Designing a nanobody against a Phenylobacterium Hpt domain-containing protein

The binder covers a patch of this Hpt domain-containing protein where several helices meet their connecting loops, a surface that mixes hydrophobic and charged side chains. All structures and outcomes here are predictions from models, and none has been checked by experiment.

Target: MDDALVEVRRQFRQRCSGDLRALRSAMREPRGIAATSFQTMVHRISGIAGTLGFPELGAAAVEVDRDFSRDAEISLAGLQRLEIALAEVAEPPGDLSAR

Starting nanobody: QVQLVESGGGLVQPGGSLRLSCAASGFTFSDYWMGWFRQDPGKEREFVAALNGAGDIKAYADSVKGRFTISRDNAKNTLYLQMNNPKPEDTAVYYCARFGRRRPGFSPEDVDYWGQGTQVTVSS

Predicted structure:
């Protein structure tokens, strides 16, 4: 059970690397990411991150997801918190053994 | 040549409203994140708001969220900032900005072209 949870969390971290790249590329691509694709990504993270033991990422995603549901207008601080939390999950500091 | 020309600044009373415009030329407007920054004398430029090329993802500084609305009209190559319920701390020169594509951030260092600025003064 503990080994299975560790592996599920590791796989989630790898998916977060892809999500982080998608978030960052949305600000760089000529056409950007569609708002619906961005909302789908954020909503998925908000639903599972806390359950897998990533409460800061879960909280950041919930905030951004709520902003989209209410007004489709995101606070910059909320977007920055999401980016930072994604990076910490995808590449945890100082943990070289988890490669 | 990329040009960004702001207009619509002026004096406004607290609780009133003001709409800023930025006429863009010299590039494919709809391909870029655009935004507004503001600056007090002697301070660094501060992020206000930005939106993507389609105008369907909008990000705001916490200090203006809920009061200001950023929008764009891609047919007219124009960026807007609707300023509702302005406060004295919103007094500043407001700059239209085009974000470059080399980095994904919303800091002044991520802007590749600036407008000349338009003064907004909110009476105290």
């Amino acid at each position: 059970m503990d080994d299975a949870l560790v592996e599920v969390r590791r796989q989630f971290r790898q998916r977060c690397s892809g999500d982080l790249r998608a978030l960052r590329s949305a600000m760089r691509e000529p056409r950007g990411i569609a708002a619906t694709s961005f909302q789908t990504m954020v909503h998925r993270i908000s639903g599972i991150a806390g359950t897998l033991g990533f409460p800061e990422l879960g909280a950041a995603a919930v905030e951004v997801d709520r902003d989209f549901s209410r007004d489709a207008e995101i606070s910059l601080a909320g977007l920055q918190r999401l980016e930072i939390a994604l990076a910490e999950v995808a590449e945890p500091p100082g943990d070289l053994s988890a490669r | 040549q990329v040009q960004l020309v702001e207009s619509g600044g002026g004096l406004v009373q607290p609780g009133g409203s003001l709409r800023l415009s930025c006429a863009a030329s010299g590039f494919t407007f709809s391909d870029y994140w655009m935004g507004w920054f503001r600056q007090d004398p002697g301070k660094e430029r501060e992020f206000v708001a930005a939106l993507n090329g389609a105008g369907d993802i909008k990000a705001y500084a916490d200090s203006v969220k809920g009061r200001f609305t950023i929008s764009r009209d891609n047919a007219k190559n124009t960026l807007y900032l609707q300023m509702n319920n302005p406060k004295p701390e919103d007094t500043a020169v407001y700059y239209c900005a085009r974000f470059g594509r080399r980095r994904p951030g919303f800091s002044p260092e991520d802007v590749d072209y600036w407008g000349q600025g338009t003064q907004v003064t909110v009476s105290s």

Numbering runs sequentially along each chain and follows no antibody scheme. Mutations are always in the binder, whose three variable loops are called CDRs. Each variant is made from, and compared with, the best design so far, called the template.

1. What does Ala59Gly/Pro104Lys do in CDR2 and CDR3? Result: A large loss of binding is predicted, with no reliable docking. In the template, Ala59 grazes the target's Ile74, and Pro104 rests against its helical Arg24 and Met27. Both mutations loosen the backbone, and lysine may also be repelled by the arginine.

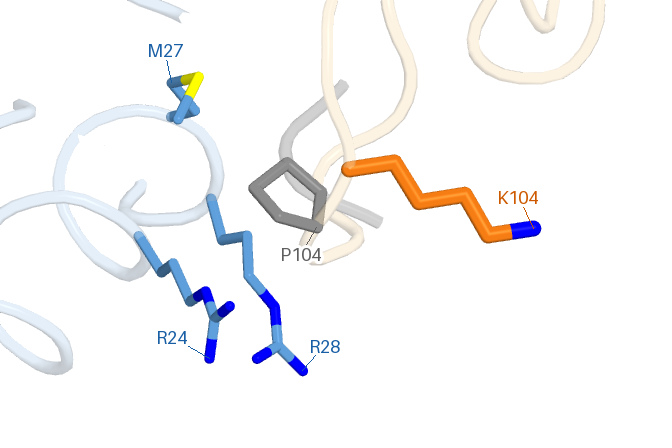
Pro104Lys, overlaid on the template's pose, near the target's Arg24, Met27 and Arg28, with the old side chain gray, the new one orange and target residues blue. Each close-up shows one of several predicted models, with close polar atoms joined by dashes; the discussion ignores those that don't recur across predictions.

2. How does Asp31Ala/Pro104Ser, in CDR1 and CDR3, compare? Result: It is predicted to impair binding severely. Asp31 lies against the target's loop residue Pro30, and Pro104 against Arg24 and Met27. The smaller replacements may cover these poorly, but the complex is too uncertain to tell.

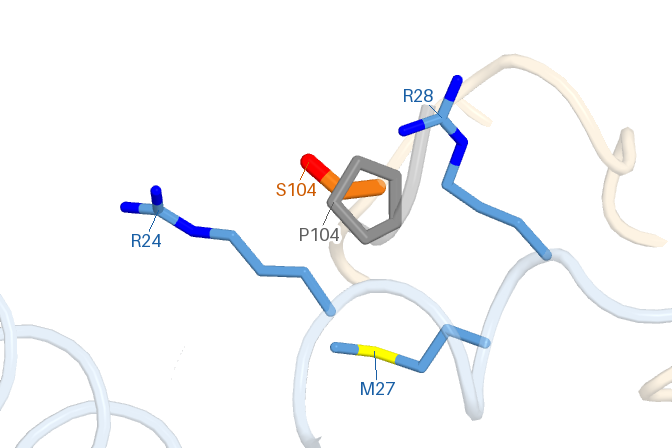
Pro104Ser near the target's Arg24, Met27 and Arg28, overlaid on the template's pose.

3. What happens with Ile57Leu/Ala59Tyr, both in CDR2? Result: Predicted binding falls sharply, and no dependable pose emerges. Ile57 sits against the target's Ala35, Phe38 and Phe68, where leucine's different branching may fit badly. Tyrosine also puts a large ring with a polar tip where Ala59 just reaches the target's Ile74.

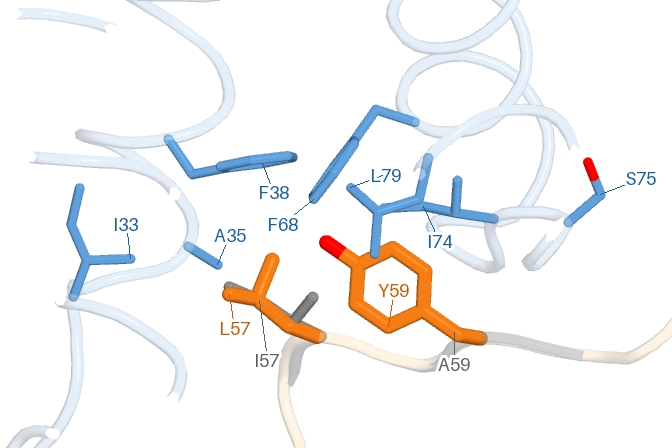
Ile57Leu/Ala59Tyr near the target's Ala35, Phe38, Phe68 and Ile74, overlaid on the template's pose.

4. What is the effect of Lys58Gly/Phe106Met in CDR2 and CDR3? Result: The predicted loss is large, and the binder's placement becomes uncertain. Lys58 lies along the target's Glu73 and forms a backbone hydrogen bond with Ile74, a pairing that flexible glycine could unsettle. Methionine removes the flat ring with which Phe106 covers the target's Met27 and Leu76.

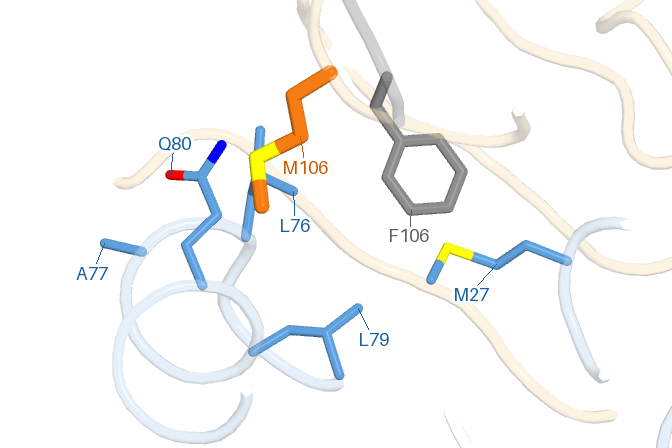
Phe106Met near the target's Met27, Leu76 and Leu79, overlaid on the template's pose.

5. What follows from Gly100Ser/Arg101Gly in CDR3? Result: This is a predicted gain, and the variant becomes the template. Position 100 makes no lasting target contact before or after. Arg101 has a backbone hydrogen bond to the target's Arg28 and leans on Arg28 and Pro30, whereas Gly101 only brushes Arg28. Elsewhere, the binder's Asp31 gains a salt bridge to the target's Arg31. Removing a positive charge near arginines may help, though neither mutation is tested alone.

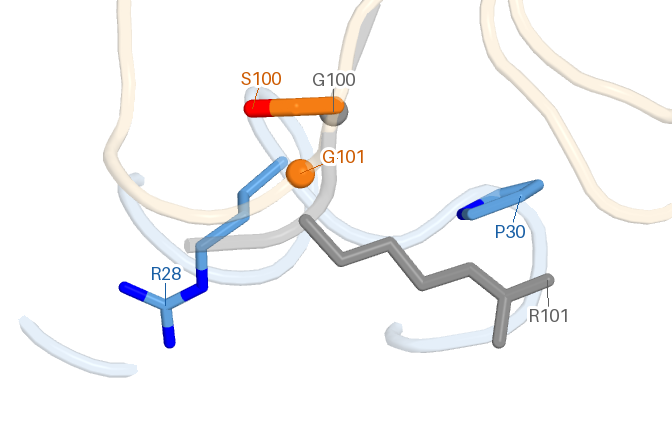
Gly100Ser/Arg101Gly with the target's Arg28 and Pro30.

6. How does Tyr32Arg/Lys58Glu, in CDR1 and CDR2, fare? Result: It is predicted to impair binding greatly, leaving no trustworthy pose. Tyr32 skims the target's Pro30, while Lys58 pairs through its backbone with Ala72 and Ile74 and lies along Glu73. Each new charge may meet its like on the target: glutamate by the acidic loop, arginine near Arg31.

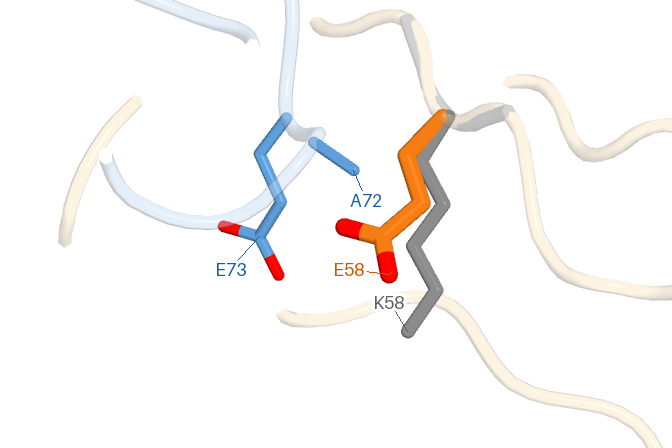
Lys58Glu near the target's Ala72 and Glu73, overlaid on the template's pose.

7. What about Ile57Gly/Gly101Leu in CDR2 and CDR3? Result: Binding is predicted to be far weaker, and the docking is unresolved. Glycine strips away the side chain that meets the target's Ala35. Leucine adds bulk where Gly101 lightly touches the target's Arg28, and may restrict how the loop turns.

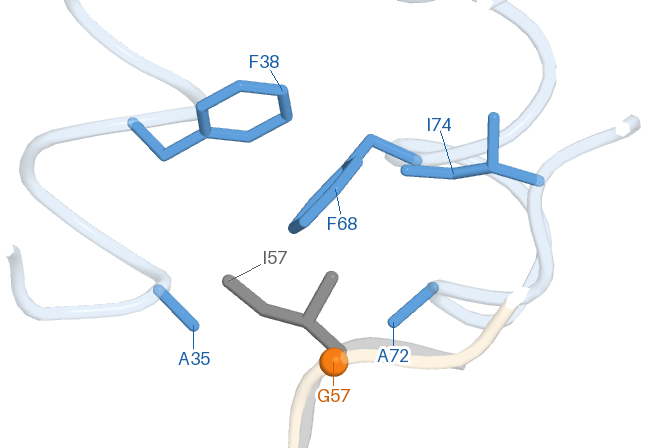
Ile57Gly near the target's Ala35, Phe38 and Phe68, overlaid on the template's pose.

8. What does Gly101Leu/Pro104Gly do within CDR3? Result: A steep predicted loss follows, without a credible pose. Leucine again replaces the glycine beside the target's Arg28, and the proline ring against Arg24 and Met27 disappears. Shifting the flexible point from position 101 to 104 plausibly reshapes the loop.

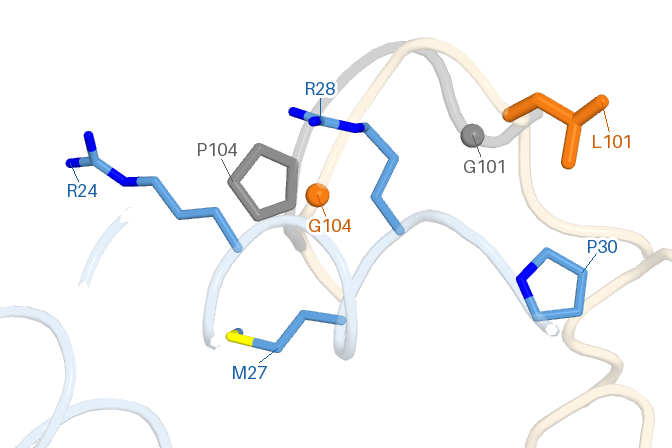
Gly101Leu/Pro104Gly near the target's Arg24, Met27 and Arg28, overlaid on the template's pose.

9. Where does Tyr32Gln/Phe106Leu, in CDR1 and CDR3, lead? Result: It is predicted to impair binding markedly, with the pose in doubt. Tyr32 has only a glancing contact with the target's Pro30, while Phe106 presses on Leu76. Leucine, like methionine earlier, keeps position 106 hydrophobic, so ring shape may matter as well.

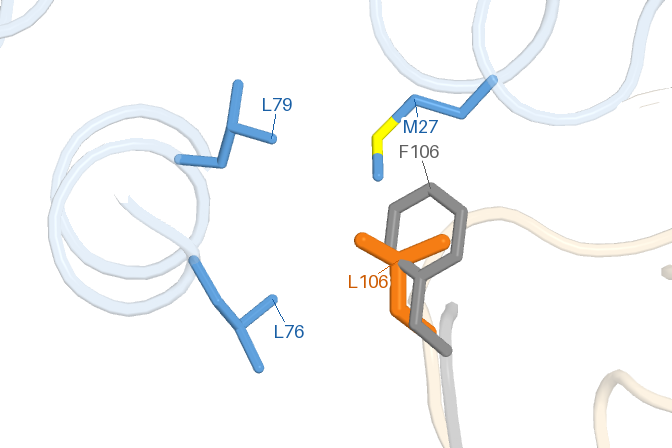
Phe106Leu with the target's Met27, Leu76 and Leu79.

10. What comes of Arg103Thr/Pro104Leu in CDR3? Result: The predicted loss is severe, and the binder finds no settled position. Arg103 hardly reaches the target's Arg28, whereas Pro104 nestles against Arg24 and Met27. Leucine offers hydrophobic surface but cannot constrain the backbone as proline does, which may be the cost.

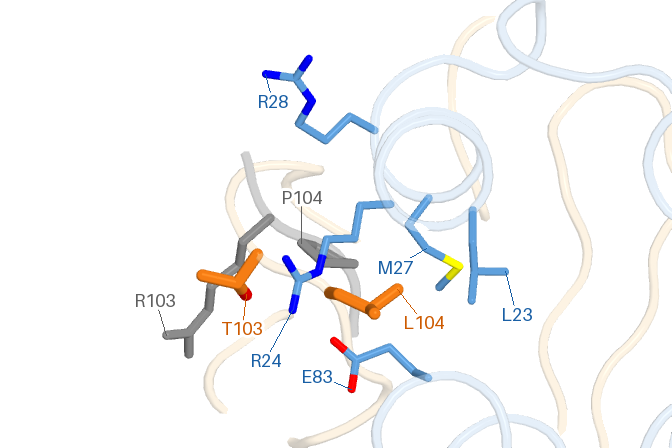
Arg103Thr/Pro104Leu with the target's Arg24, Met27 and Arg28.

11. How does Asp31Leu/Ile57Val, in CDR1 and CDR2, perform? Result: Predicted binding drops a long way, and no pose is convincing. Leucine cannot make the salt bridge that joins the binder's Asp31 to the target's Arg31. Valine is a carbon smaller than isoleucine and may fall short of the target's Ala35.

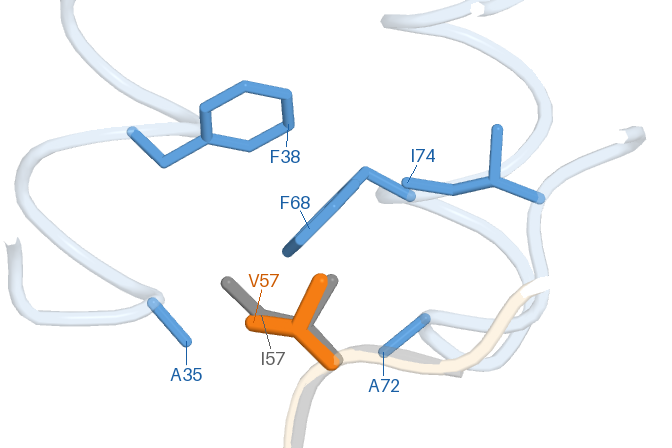
Ile57Val near the target's Ala35, Phe38 and Phe68, overlaid on the template's pose.

12. What is the outcome of Gly101Asp/Pro104Leu in CDR3? Result: This is a large predicted loss, with unreliable docking. Aspartate could in principle pair with the target's Arg28, which Gly101 grazes. Any such benefit may be hidden by losing Pro104 from Arg24 and Met27, so aspartate cannot be judged on its own.

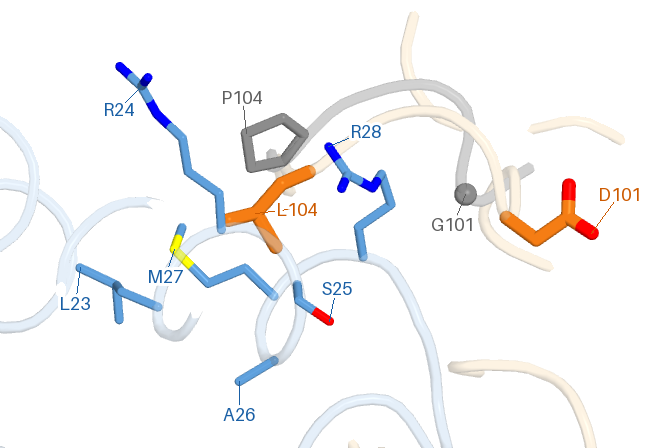
Gly101Asp/Pro104Leu near the target's Arg24, Met27 and Arg28, overlaid on the template's pose.

13. What does Trp33Ile/Pro104Tyr do in CDR1 and CDR3? Result: It is predicted to impair binding heavily, leaving the arrangement uncertain. Trp33 hydrogen-bonds to the backbone of the target's Ala26 and lies against Ala26 and Met27. Isoleucine has no side-chain donor for that bond, and tyrosine may crowd the spot Pro104 fills by the target's Arg24 and Met27.

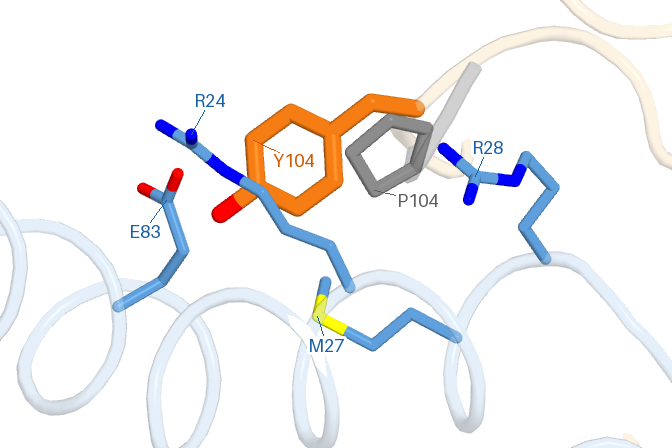
Pro104Tyr near the target's Arg24, Met27 and Arg28, overlaid on the template's pose.

14. How does Gly53Tyr/Arg103Glu, in CDR2 and CDR3, turn out? Result: A major loss is predicted, and the binder cannot be placed with confidence. Gly53 and Arg103 only brush the target's Pro30 and Arg28, respectively, so lost contacts explain little. There may simply be no room for tyrosine beside that proline.

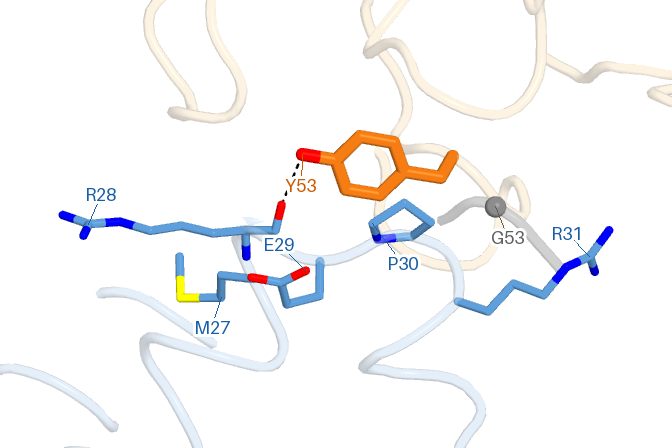
Gly53Tyr with the target's Arg28, Pro30 and Arg31.

15. What happens with Lys58Arg/Ala59Phe in CDR2? Result: It is predicted to improve binding greatly and becomes the template. Arg58 keeps the backbone pairing with the target's Ile74 and trades lysine's contacts with Ala72 and Glu73 for a hydrogen bond to the Asp71 backbone. Where Ala59 merely skims the target's Ile74, Phe59 lies against Ile74, Leu76 and Leu79. The binder's Gly53 also gains a backbone hydrogen bond with the target's Pro30.

Covering that hydrophobic patch probably helps, although the mutations share the credit. Tyrosine at 59 in variant 3 may have been held back by its hydroxyl or by the accompanying Ile57Leu.

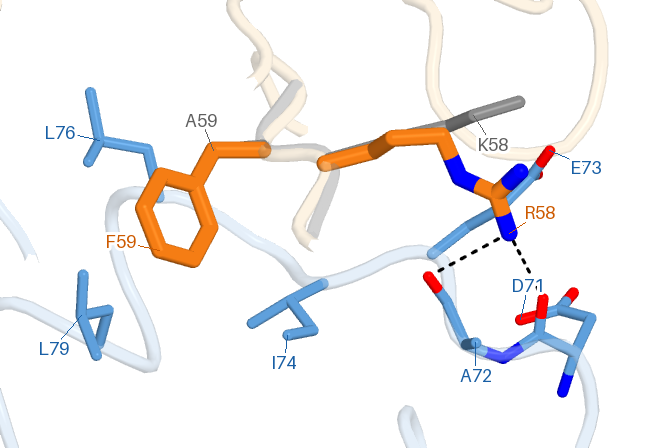
Lys58Arg/Ala59Phe with the target's Asp71, Ile74, Leu76 and Leu79.

16. What is the effect of Ser30Asp/Asp56Val in CDR1 and CDR2? Result: Predicted binding is much poorer, with no clear pose. Ser30 lightly touches the target's Pro30 and Arg31, and Asp56 rests on Ala35. Aspartate near arginine and valine near alanine both look reasonable, so the contacts do not explain this loss.

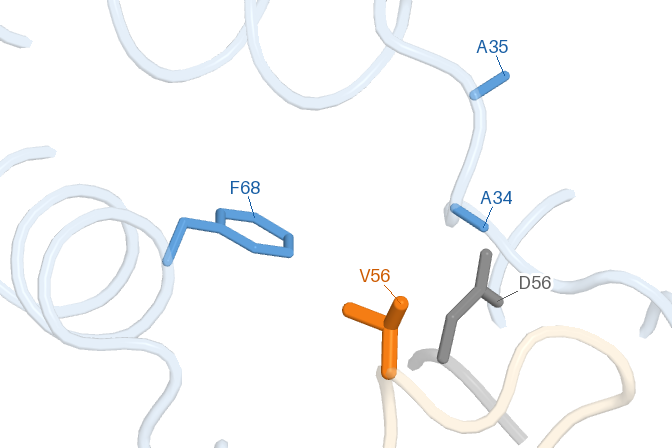
Asp56Val with the target's Ala34, Ala35 and Phe68.

17. How does Ile57Met/Arg58Tyr, in CDR2, compare? Result: The variant suffers a large predicted loss, and its docking is doubtful. Methionine replaces the branched side chain on the target's Ala35 with a flexible one. Tyrosine removes the positive charge near the target's acidic loop and may not reproduce Arg58's hydrogen bond to the Asp71 backbone.

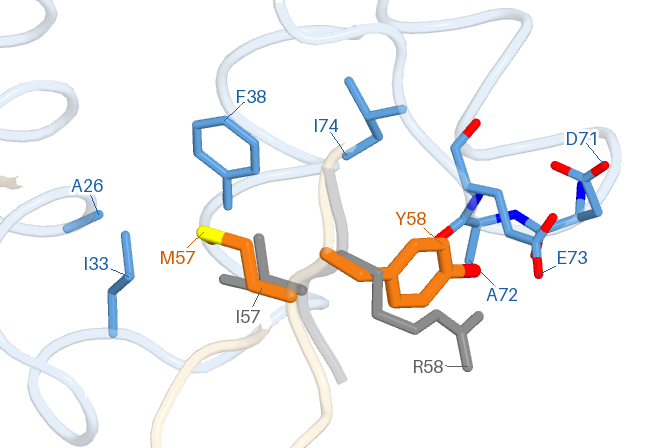
Ile57Met/Arg58Tyr near the target's Phe38, Asp71 and Glu73, overlaid on the template's pose.

18. What does Asn52Met/Pro104Trp do in CDR2 and CDR3? Result: It is predicted to impair binding strongly. Position 52 shifts from the target's Pro30 to Arg31. Trp104 keeps proline's contacts with the target's Met27 and Arg28, but leaves Arg24 and reaches Leu76 and Leu79. The binder's Ile57 gains contact with the target's Ile33, and Arg58 with Ala72 and Glu73.

However, the binder's Asp31 loses its salt bridge, and Trp33 and Gly53 lose their hydrogen bonds to the target's Ala26 and Pro30. The added bulk seems to shift the binder, buying new contacts at the expense of these polar links.

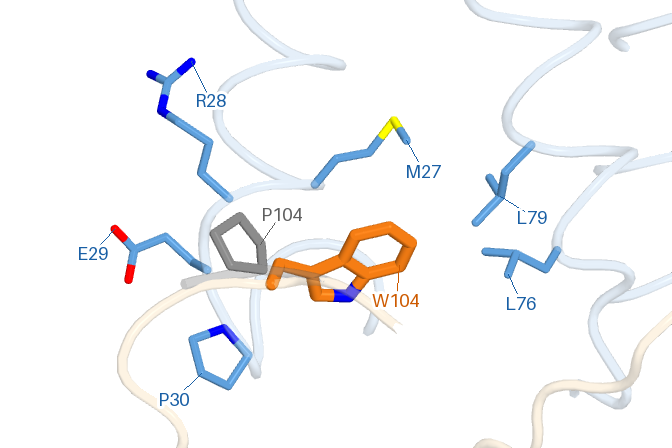
Pro104Trp with the target's Met27, Arg28, Leu76 and Leu79, the template overlaid on the variant's pose.

The best design overall is variant 15, which carries Lys58Arg/Ala59Phe/Gly100Ser/Arg101Gly. It is predicted to bind far better than the start, with moderate confidence in the modelled interface.

Final nanobody: QVQLVESGGGLVQPGGSLRLSCAASGFTFSDYWMGWFRQDPGKEREFVAALNGAGDIRFYADSVKGRFTISRDNAKNTLYLQMNNPKPEDTAVYYCARFSGRRPGFSPEDVDYWGQGTQVTVSS

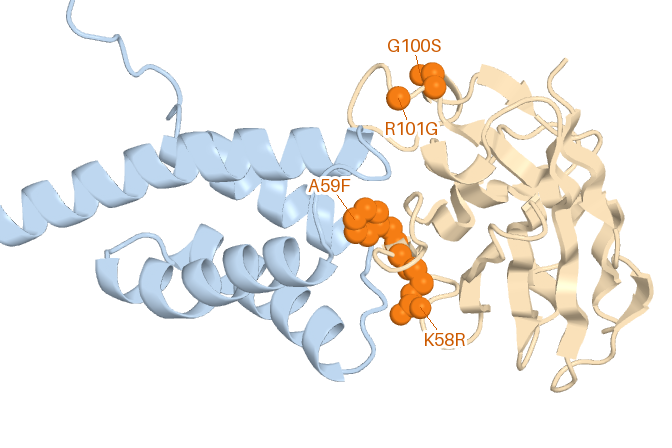
The whole final complex, with the target pale blue, the binder pale orange and side chains that differ from the start as orange spheres.

What does this target want from a binder? The predictions favor aromatic cover for its hydrophobic surface: the binder's Phe59 on Ile74, Leu76 and Leu79, Phe47 on Leu76, and Phe106 on Met27 and Leu76. Along the target's acidic loop, they favor positive Arg58 and backbone pairing through the binder's positions 58 and 60. The framework adds a hydrogen bond from Asp62 to the target's Ser75 and a salt bridge from Lys65 to its Asp67, though no framework position is varied.

Across the rest of the patch, the predictions favor the binder's acidic Asp31 opposite the target's Arg31, Trp33 bonded to the Ala26 backbone, small Gly53 beside Pro30, branched Ile57 on Ala35 and rigid Pro104 against Arg24 and Met27. They argue against replacing the binder's Pro104 or Ile57, removing the ring at 106, giving up the positive charge at 58, or adding bulk at 53 or 101. Because every variant carries two mutations, each single-position preference remains an inference.